Designing a minibinder for molybdopterin synthase

The target is the molybdopterin synthase catalytic subunit from Leptospiraceae.

Target sequence: MYLQEEVIDLSYLIAQAHDPSSGAVVLFSGEPRDSGGTEKKKVVHLFYEAYAPMAEPMIAQILNEATEIFHLKKAICVHRTGIVYPEESSVCVITTSSHRKEAYESNRYIIDRVKHEVPIWKKEFFSDGTSEWTLNCAGCAAGATGHERYTPLKARR

Starting binder: QFDYPYGDSKSGIKLFIDNLIEAPEAYKHLVLNKGKSHEEAKATMEELYQLAVSDAEAFKKYNKEVMQ

This is the structural model for those sequences.
């Protein structure tokens, strides 16, 4: 299960990520920012919605592909659904590999693909009582056309 | 373990994965380029997913219509 409503326990997750043959563990925590939306309003919390029948197998596939490409020993991804408060993790990605290069590169690869491809949507709630659905991928909003540098799946299988 | 709807041959898996990736692109297209609400775009994407699971040819036809 890659989706959960419960608060992500980062200490618990990194404890599962160690491997005796690996010299590197990289953790990314994506967290609510205090401003957002079209008019850069103050954000009081986020709400995440996911389409689990797609999101679960897509995240599994992203992790499997990253493991193959970067020779990972472990790859973990957990994304929140429901209400996420400031200073809580919305999404955690942990990658474990023999050396640091692959751990860093795969971590970025996983989070970029999750944000670009996976049907997980973010609603921002503002201090003035309004709210707004926004894309989970900032680059998608700025240039969803042919200027995008990200390619879904390495090598477009 | 995930059971692929078109069987576990290389071509069946590739077809399903290609279709699976395209459905969220339809959501983005609808909200960014067609001015659809989140609820409208999500509903269309879910229809596309159900077609991707059950009928790859129907998926391709409907996705083409959505992406116009």
């Amino acid at each position: 299960m890659y989706l959960q409503e419960e608060v992500i326990d980062l200490s618990y997750l990194i404890a599962q990520a160690h491997d005796p043959s690996s010299g590197a563990v990289v953790l990314f925590s994506g967290e609510p920012r205090d401003s957002g939306g079209t008019e850069k309003k103050k954000v009081v919390h986020l709400f995440y919605e996911a389409y689990a029948p797609m999101a679960e197998p897509m995240i599994a596939q992203i992790l499997n592909e990253a493991t193959e490409i970067f020779h990972l020993k472990k790859a973990i991804c957990v994304h929140r659904t429901g209400i996420v408060y400031p200073e809580e993790s919305s999404v955690c990605v942990i990658t474990t590999s023999s050396h640091r290069k692959e751990a860093y590169e795969s971590n970025r690869y996983i989070i970029d693909r999750v944000k670009h491809e996976v049907p997980i949507w973010k609603k921002e709630f503002f201090s003035d009582g309004t709210s707004e659905w926004t894309l989970n991928c900032a680059g998608c909003a700025a240039g969803a056309t042919g200027h995008e540098r990200y390619t879904p799946l390495k090598a477009r299988r | 373990q995930f059971d692929y709807p078109y069987g576990d041959s290389k071509s069946g898996i590739k077809l399903f994965i290609d279709n699976l990736i395209e459905a969220p692109e339809a959501y983005k297209h609808l909200v960014l380029n067609k001015g659809k609400s989140h609820e409208e775009a999500k509903a269309t994407m879910e229809e596309l997913y159900q077609l991707a699971v059950s009928d790859a040819e129907a998926f391709k036809k409907y996705n083409k219509e959505v992406m116009q």

Nothing here rests on measurement; every structure and outcome is a computed prediction.

Problem. In the binder, Gln50 hydrogen-bonds to target Tyr51, while Ser11 and Asp18 have no lasting contact. Is the mutant with p.Ser11Glu, p.Asp18Arg and p.Gln50Glu predicted to bind better, worse or the same?

Solution. About the same, so the starting design stays. Glu50 only grazes target Tyr51, suggesting that the hydrogen bond is dispensable.

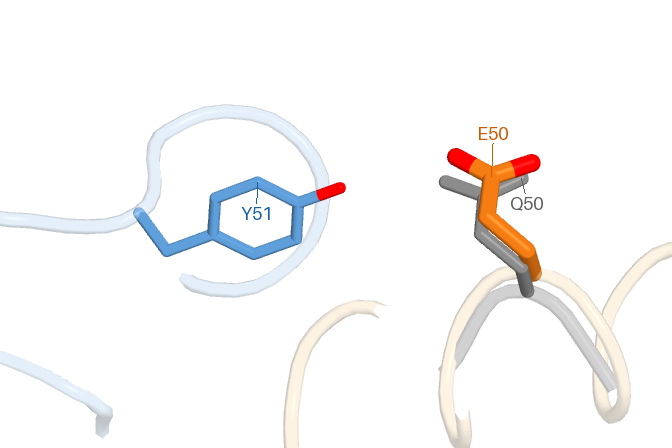
The p.Gln50Glu swap beside target Tyr51, with the old side chain gray, the new one orange and target residues blue. The close-ups each come from a single predicted structure, whose polar contacts are dashed; the text follows the consensus of the predictions, so the two can differ.

Problem. Binder His38, in helix 2, hydrogen-bonds to target Glu49 and rests against target Trp121 and Trp133. Is predicted binding lower or higher after p.His38Met?

Solution. Much lower, and the swap is dropped. No reliable pose emerges. A flexible methionine probably cannot replace a flat, polar ring beside the tryptophans.

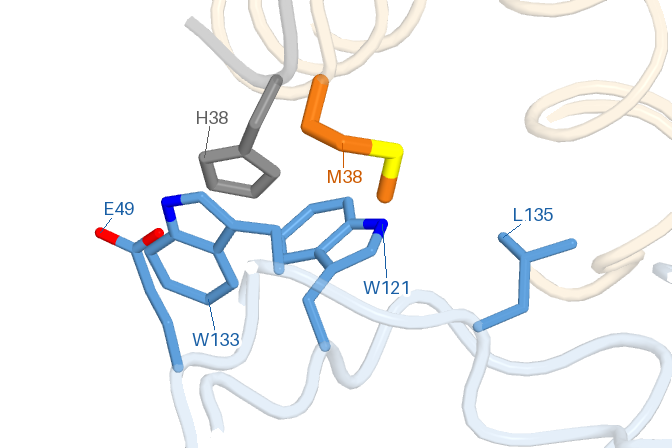
The p.His38Met swap, overlaid on the earlier pose, with target Glu49, Trp121 and Trp133.

Problem. Binder Lys28 touches target Cys140 and hydrogen-bonds to the backbone of target His116; binder Tyr49 lies against target Tyr51, Pro53 and Met54. What is the expected outcome of p.Lys28Leu and p.Tyr49Val, together with p.His38Lys beside the tryptophans?

Solution. Likely severely impaired, so the starting design remains. The mutant cannot be placed with confidence. Three interface residues change at once, and none can be blamed alone.

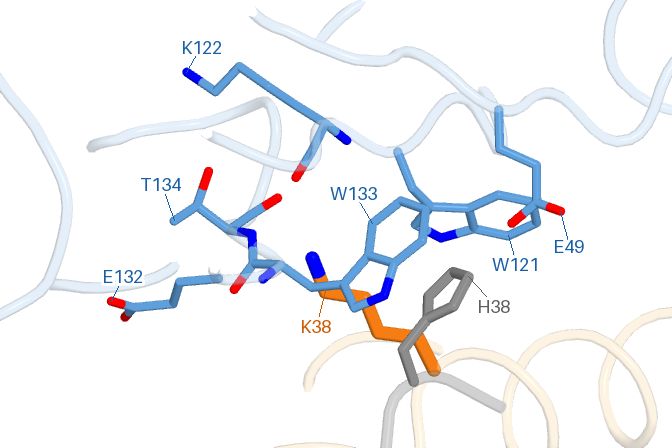
The p.His38Lys swap, overlaid on the earlier pose, near target Glu49, Trp121 and Trp133.

Problem. The p.His38Leu swap offers target Glu49, Trp121 and Trp133 a branched hydrocarbon in place of histidine. Is predicted binding better, worse or the same?

Solution. Far worse, again without a dependable pose, and histidine stays. Together with methionine, this suggests that hydrophobicity alone is insufficient here.

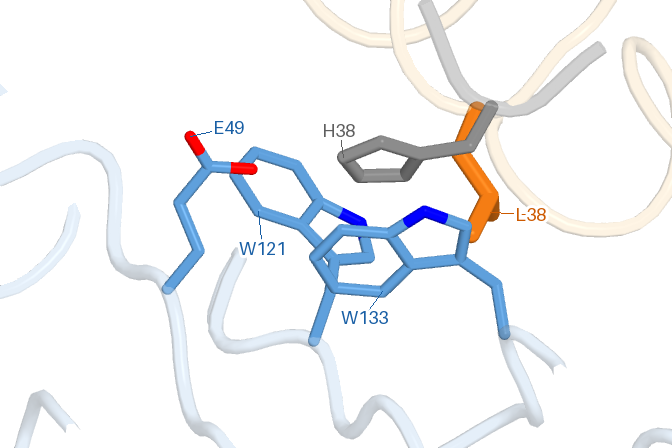
The p.His38Leu swap, overlaid on the earlier pose, with target Glu49, Trp121 and Trp133.

Problem. Binder Ile21, in helix 1, touches target Leu153. Is modelled binding lower or higher after p.Ile21Arg?

Solution. Much higher, making this the best design so far. Arg21 forms salt bridges with target Glu65 and Glu117, despite the nearby positive charge of target Arg113. Binder Phe2 also gains target Glu56 and Ala60, and binder Pro24 gains target Pro119. Reaching the patch around target Glu117 may help seat the whole binder.

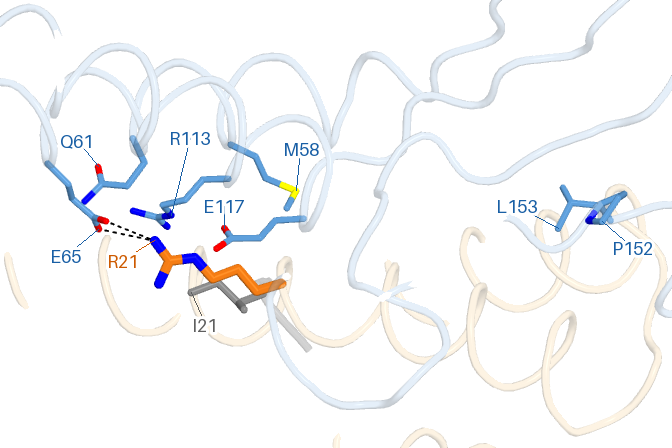
The p.Ile21Arg swap among target Glu65, Arg113, Glu117 and Leu153.

Problem. Binder Pro24 touches target Met54 and Pro119, binder Glu25 brushes target His116, and binder His38 meets target Glu49 and both tryptophans. What should we expect from p.Pro24Arg, p.Glu25Asn and p.His38Phe?

Solution. Binding is likely comparable, and the swaps are not kept. Arg24 lies against target Glu117 and Pro119, Asn25 has no stable partner, and Phe38 retains target Trp133. A flat ring may be what position 38 needs, although Arg21 or the accompanying swaps could be masking a cost.

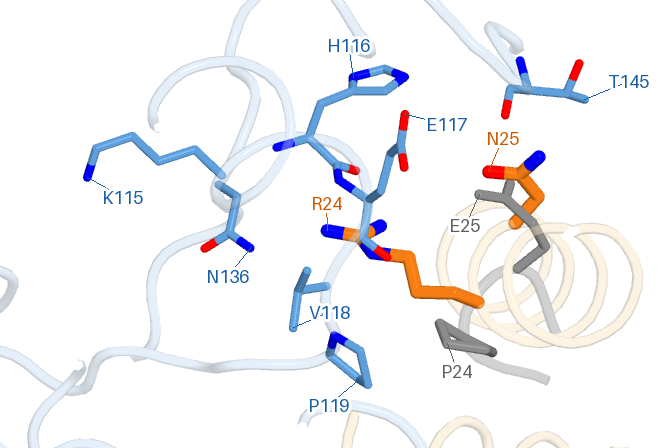
The p.Pro24Arg and p.Glu25Asn swaps near target His116, Glu117 and Pro119.

Problem. In binder helix 1, Ile13 grazes target Gln61, Arg21 pairs with target Glu65 and Glu117, and Leu32 touches target Leu135. Do p.Ile13Pro, p.Arg21Gln and p.Leu32Phe make predicted binding better, worse or the same?

Solution. Far worse, so they are discarded. The binder shifts, and Gln21 offers target Glu117 a hydrogen bond in place of the salt bridges, while Phe32 adds target Ala141. Lost charge pairing may contribute, as may distortion of the helix by proline.

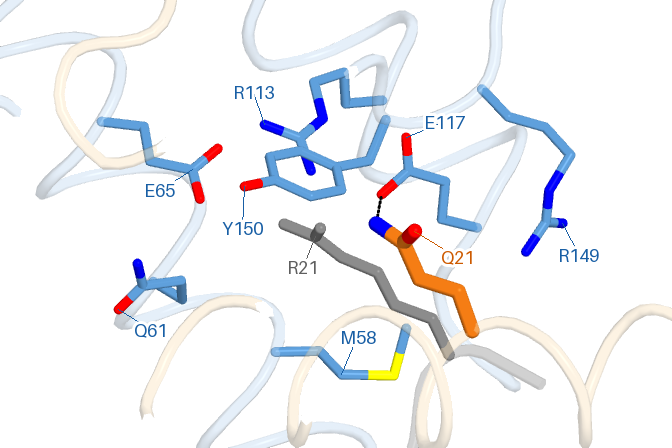
The p.Arg21Gln swap near target Glu65, Arg113 and Glu117.

Problem. Binder Glu46, in helix 2, leans on target Tyr51. Is computed binding lower or higher after p.Glu46Lys?

Solution. Lower, so glutamate stays. Lys46 still touches the tyrosine, but the pose moves. Repulsion from binder Lys42, one helical turn away, is a possible cause.

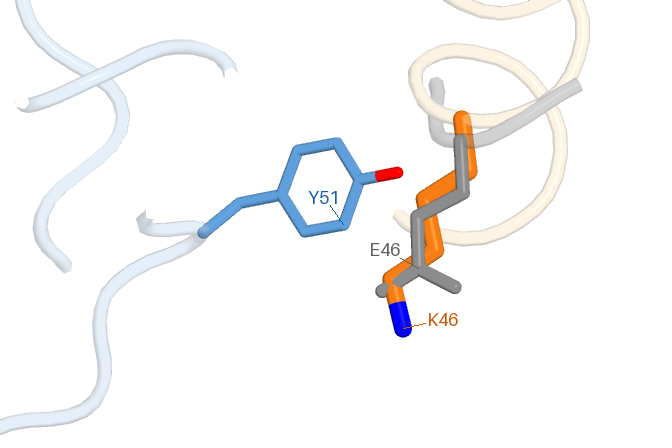
The p.Glu46Lys swap beside target Tyr51.

Problem. Binder Phe2, in a loop, covers target Glu56, Pro57 and Ala60. Binder Glu25 skims target His116, and binder Leu32 meets target Leu135. What outcome is expected from p.Phe2Leu, p.Glu25Asp and p.Leu32Lys?

Solution. Likely greatly impaired, and the mutant is dropped. Leu2 keeps only target Pro57. Asp25 gains a salt bridge to target Arg149, and Lys32 hydrogen-bonds to the backbone of target Cys140 and Ala144. These polar gains may fail to repay the lost aromatic packing, though no swap is isolated.

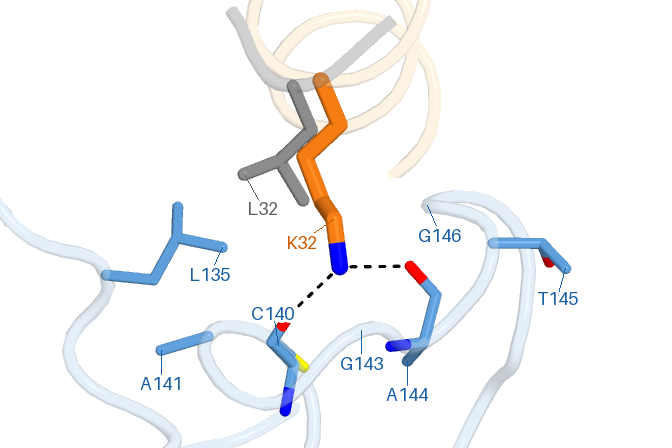
The p.Leu32Lys swap with target Leu135, Cys140 and Ala144.

Problem. Binder Val31 in helix 1 and Gly35 in the following loop have no persistent contacts, while Glu46 touches target Tyr51. With p.Val31Trp, p.Gly35Gln and p.Glu46Val, is predicted binding better, worse or the same?

Solution. Far worse, and none is kept. Without a trustworthy pose, the cause is uncertain: tryptophan may crowd the interface, or the loop may need glycine's flexibility.

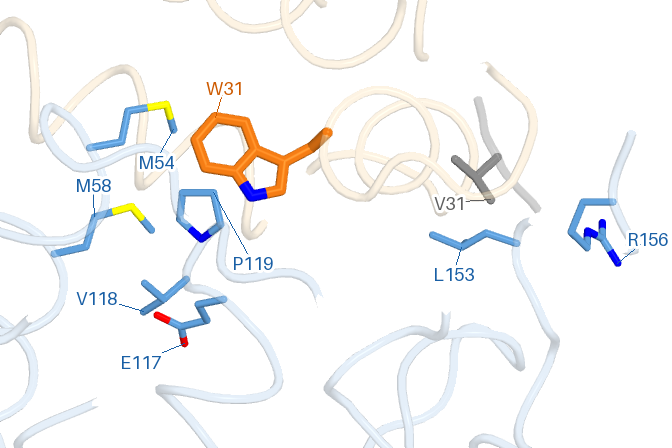
The p.Val31Trp swap, overlaid on the earlier pose, near target Met54, Pro119 and Leu153.

Problem. Binder Asp18, in helix 1, has no regular partner on the target. Is modelled binding lower or higher after p.Asp18Glu?

Solution. Lower, so aspartate stays. Glu18 has no partner either, and binder Pro24 gains target Met58. The contacts do not explain the loss.

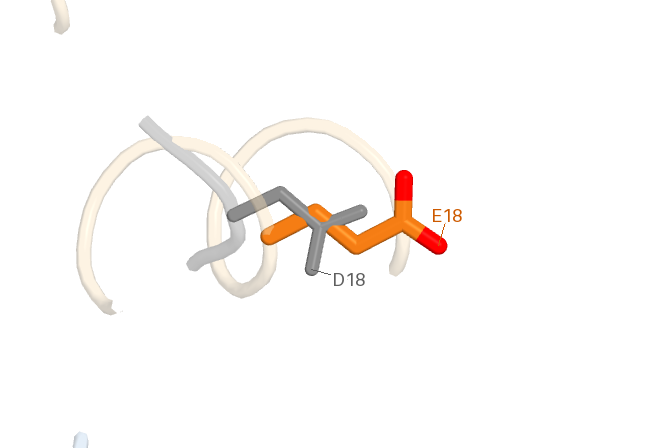
The p.Asp18Glu swap, with no target residue near enough to draw.

Problem. Binder Pro24 sits against target Met54 and Pro119, whereas binder Phe16 and Ala56 lie off the interface. What is expected of p.Phe16Tyr, p.Pro24Phe and p.Ala56Pro?

Solution. Binding is likely improved, and all three join Arg21 in the best design so far. Phe24 spreads across target Glu117, Val118, Pro119 and Trp121, while Tyr16 and Pro56 stay out of contact. Binder Lys10 gains a salt bridge to target Glu68, and binder Ile17 reaches target Met58. A broad ring on a largely nonpolar patch is a plausible explanation, but the swaps are not tested separately.

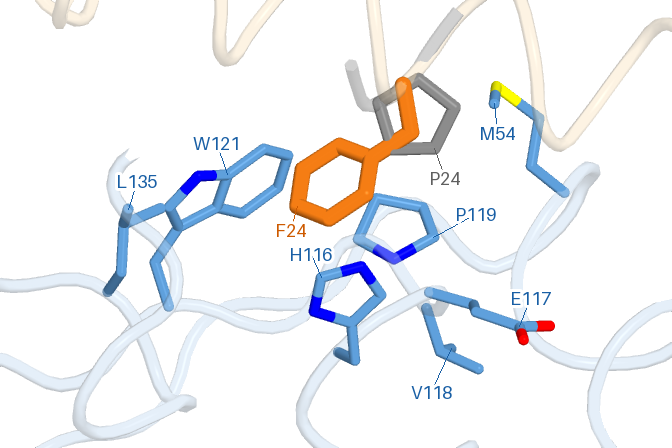
The p.Pro24Phe swap with target Glu117, Val118, Pro119 and Trp121.

Problem. The p.Lys10Glu swap reverses the helix 1 charge that pairs with target Glu68. Is predicted binding better, worse or the same?

Solution. About the same, and Lys10 stays. Glu10 now faces a like charge at little apparent cost, so this salt bridge probably contributes little.

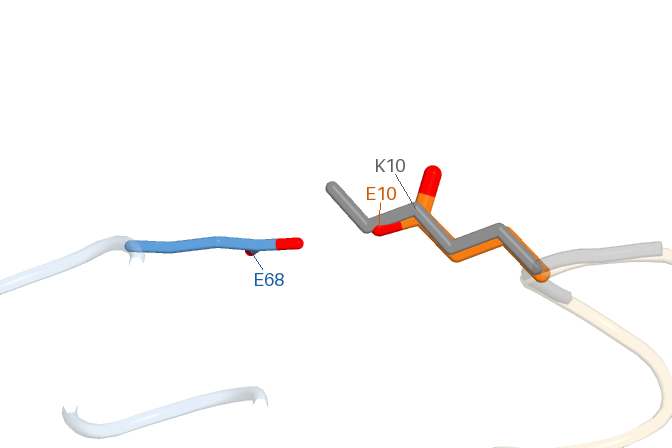
The p.Lys10Glu swap beside target Glu68.

Problem. Binder Lys42 forms a salt bridge with target Glu49 and touches target Trp121. Binder Glu25 grazes target His116, and binder Glu46 meets target Tyr51. Is computed binding lower or higher after p.Glu25Gln, p.Lys42Leu and p.Glu46Lys?

Solution. Neither; it is essentially the same, and nothing is adopted. Leu42 loses the salt bridge but keeps the tryptophan, and the other two retain their contacts. Lys46 may be tolerated now because Lys42 is gone, or because Phe24 steadies the interface.

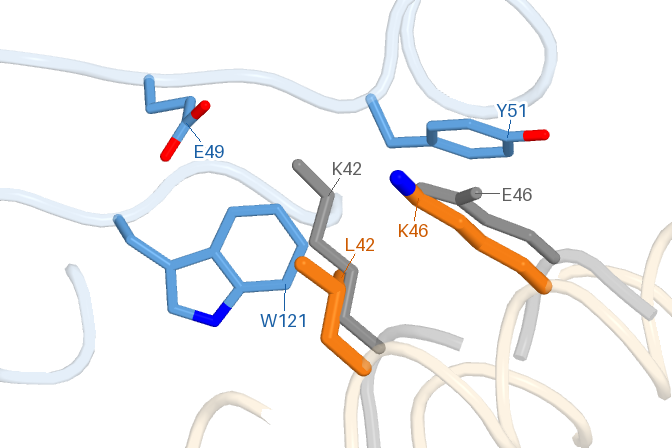
The p.Lys42Leu and p.Glu46Lys swaps with target Glu49, Tyr51 and Trp121.

Problem. What outcome is expected when p.Glu46Ile makes the side chain against target Tyr51 nonpolar?

Solution. Likely comparable, so Glu46 remains. Isoleucine touches the same tyrosine, suggesting that this contact needs no negative charge.

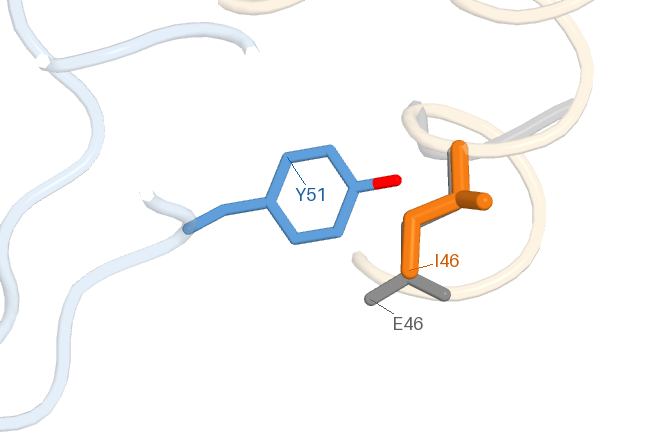
The p.Glu46Ile swap beside target Tyr51.

Problem. Binder Met45 nestles among target Tyr51, Met54, Pro119 and Trp121, sharing the last two with binder Phe24. Binder Glu25 brushes target His116. Do p.Phe24Asn, p.Glu25His and p.Met45Thr leave predicted binding better, worse or the same?

Solution. Far worse, and they are rejected. The binder shifts, Thr45 loses touch with the target, and Asn24 holds only target Glu117; His25 still brushes its neighbor. Shrinking both large nonpolar side chains probably hollows out the center of the interface.

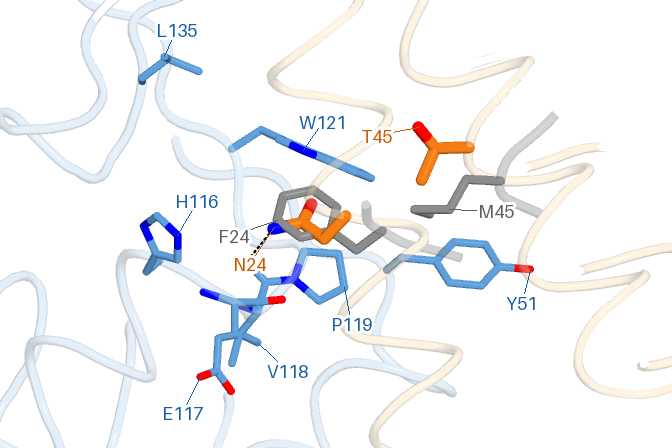
The p.Phe24Asn and p.Met45Thr swaps with target Tyr51, Glu117, Pro119 and Trp121.

Problem. Binder Arg21 currently pairs with target Glu117, close to target Arg113. Is modelled binding lower or higher after p.Arg21Leu?

Solution. Essentially unchanged, and Arg21 stays. Leu21 rests against target Met58 and Glu117. Nonpolar packing and relief from repulsion may offset the lost salt bridge, so the charge seems optional, at least with Phe24 present.

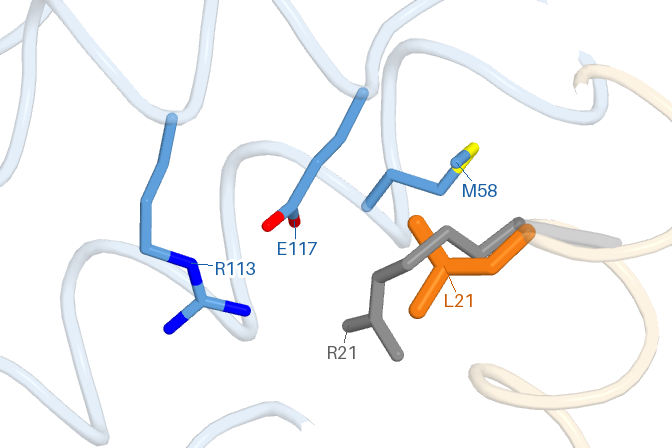
The p.Arg21Leu swap with target Met58, Arg113 and Glu117.

Problem. Binder Ala43 in helix 2, and Ala58 and Asn63 in helix 3, make no sustained contact. What should we expect from p.Ala43Lys, p.Ala58Glu and p.Asn63Val?

Solution. Likely comparable binding, and the mutant is set aside. The new side chains also miss the target, which probably explains the tolerance.

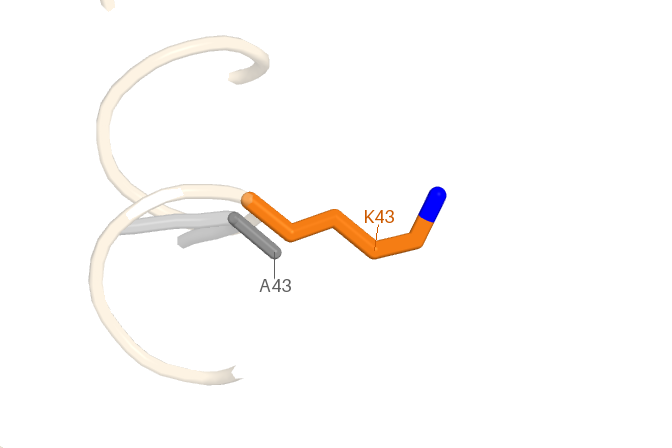
The p.Ala43Lys swap, with no target residue close enough to show.

Problem. Binder Glu25 skims target His116, while binder Ala52 and Ser54, in helix 2, lack stable contacts. With p.Glu25Gln, p.Ala52Val and p.Ser54Thr, is predicted binding better, worse or the same?

Solution. About the same, and none is carried forward. These mild swaps leave their own contacts unchanged. Binder Arg21 regains a salt bridge to target Glu65 without evident benefit.

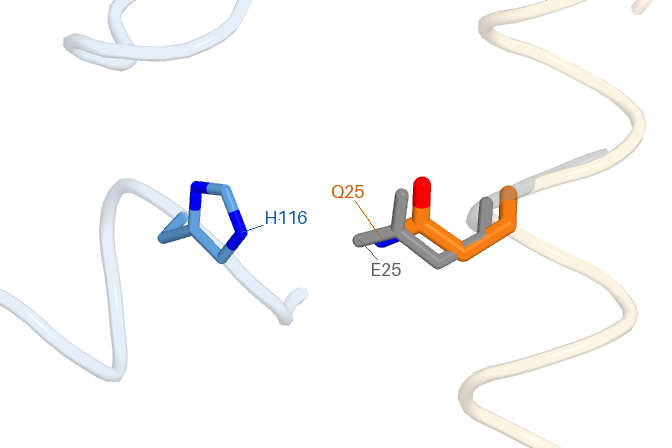
The p.Glu25Gln swap beside target His116.

The best design overall carries p.Phe16Tyr, p.Ile21Arg, p.Pro24Phe and p.Ala56Pro. It has a confidently modelled interface and is predicted to bind far better than the start.

Final binder: QFDYPYGDSKSGIKLYIDNLREAFEAYKHLVLNKGKSHEEAKATMEELYQLAVSDPEAFKKYNKEVMQ

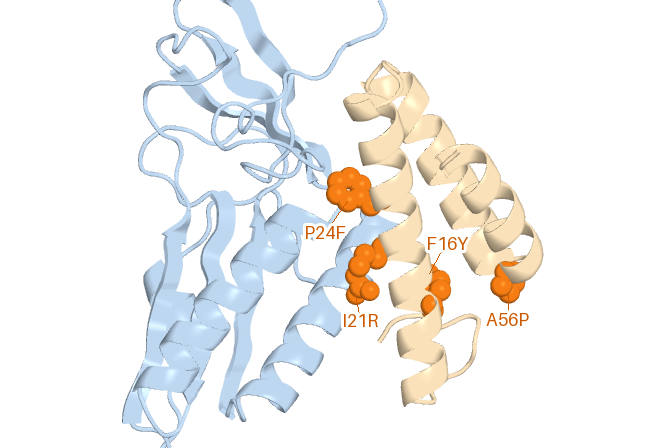
The final complex, with the target pale blue, the binder pale orange and side chains that differ from the start as orange spheres.

The predictions favor a binder that covers the target's Tyr51, Met54, Pro119 and Trp121 with large nonpolar or aromatic side chains. Binder Phe24 and Met45 form the center, supported by Leu20, Tyr27 and Tyr49, while Phe2 covers the patch around target Pro57. Binder position 21 favors a side chain that reaches target Glu117: arginine brings a large predicted gain, and leucine matches it in the later design. Position 38 appears to need a flat ring, either histidine or possibly phenylalanine.

The predictions disfavor methionine or leucine at binder position 38, glutamate at 18, and lysine at 46, at least alongside Lys42 and Pro24. Combined swaps also caution against shrinking binder residues 2, 24, 45 or 49, putting proline at 13, or enlarging 31 and 35. The salt bridges from binder positions 10 and 42 appear expendable, so preserving the central packing looks more valuable than adding charge pairs around it.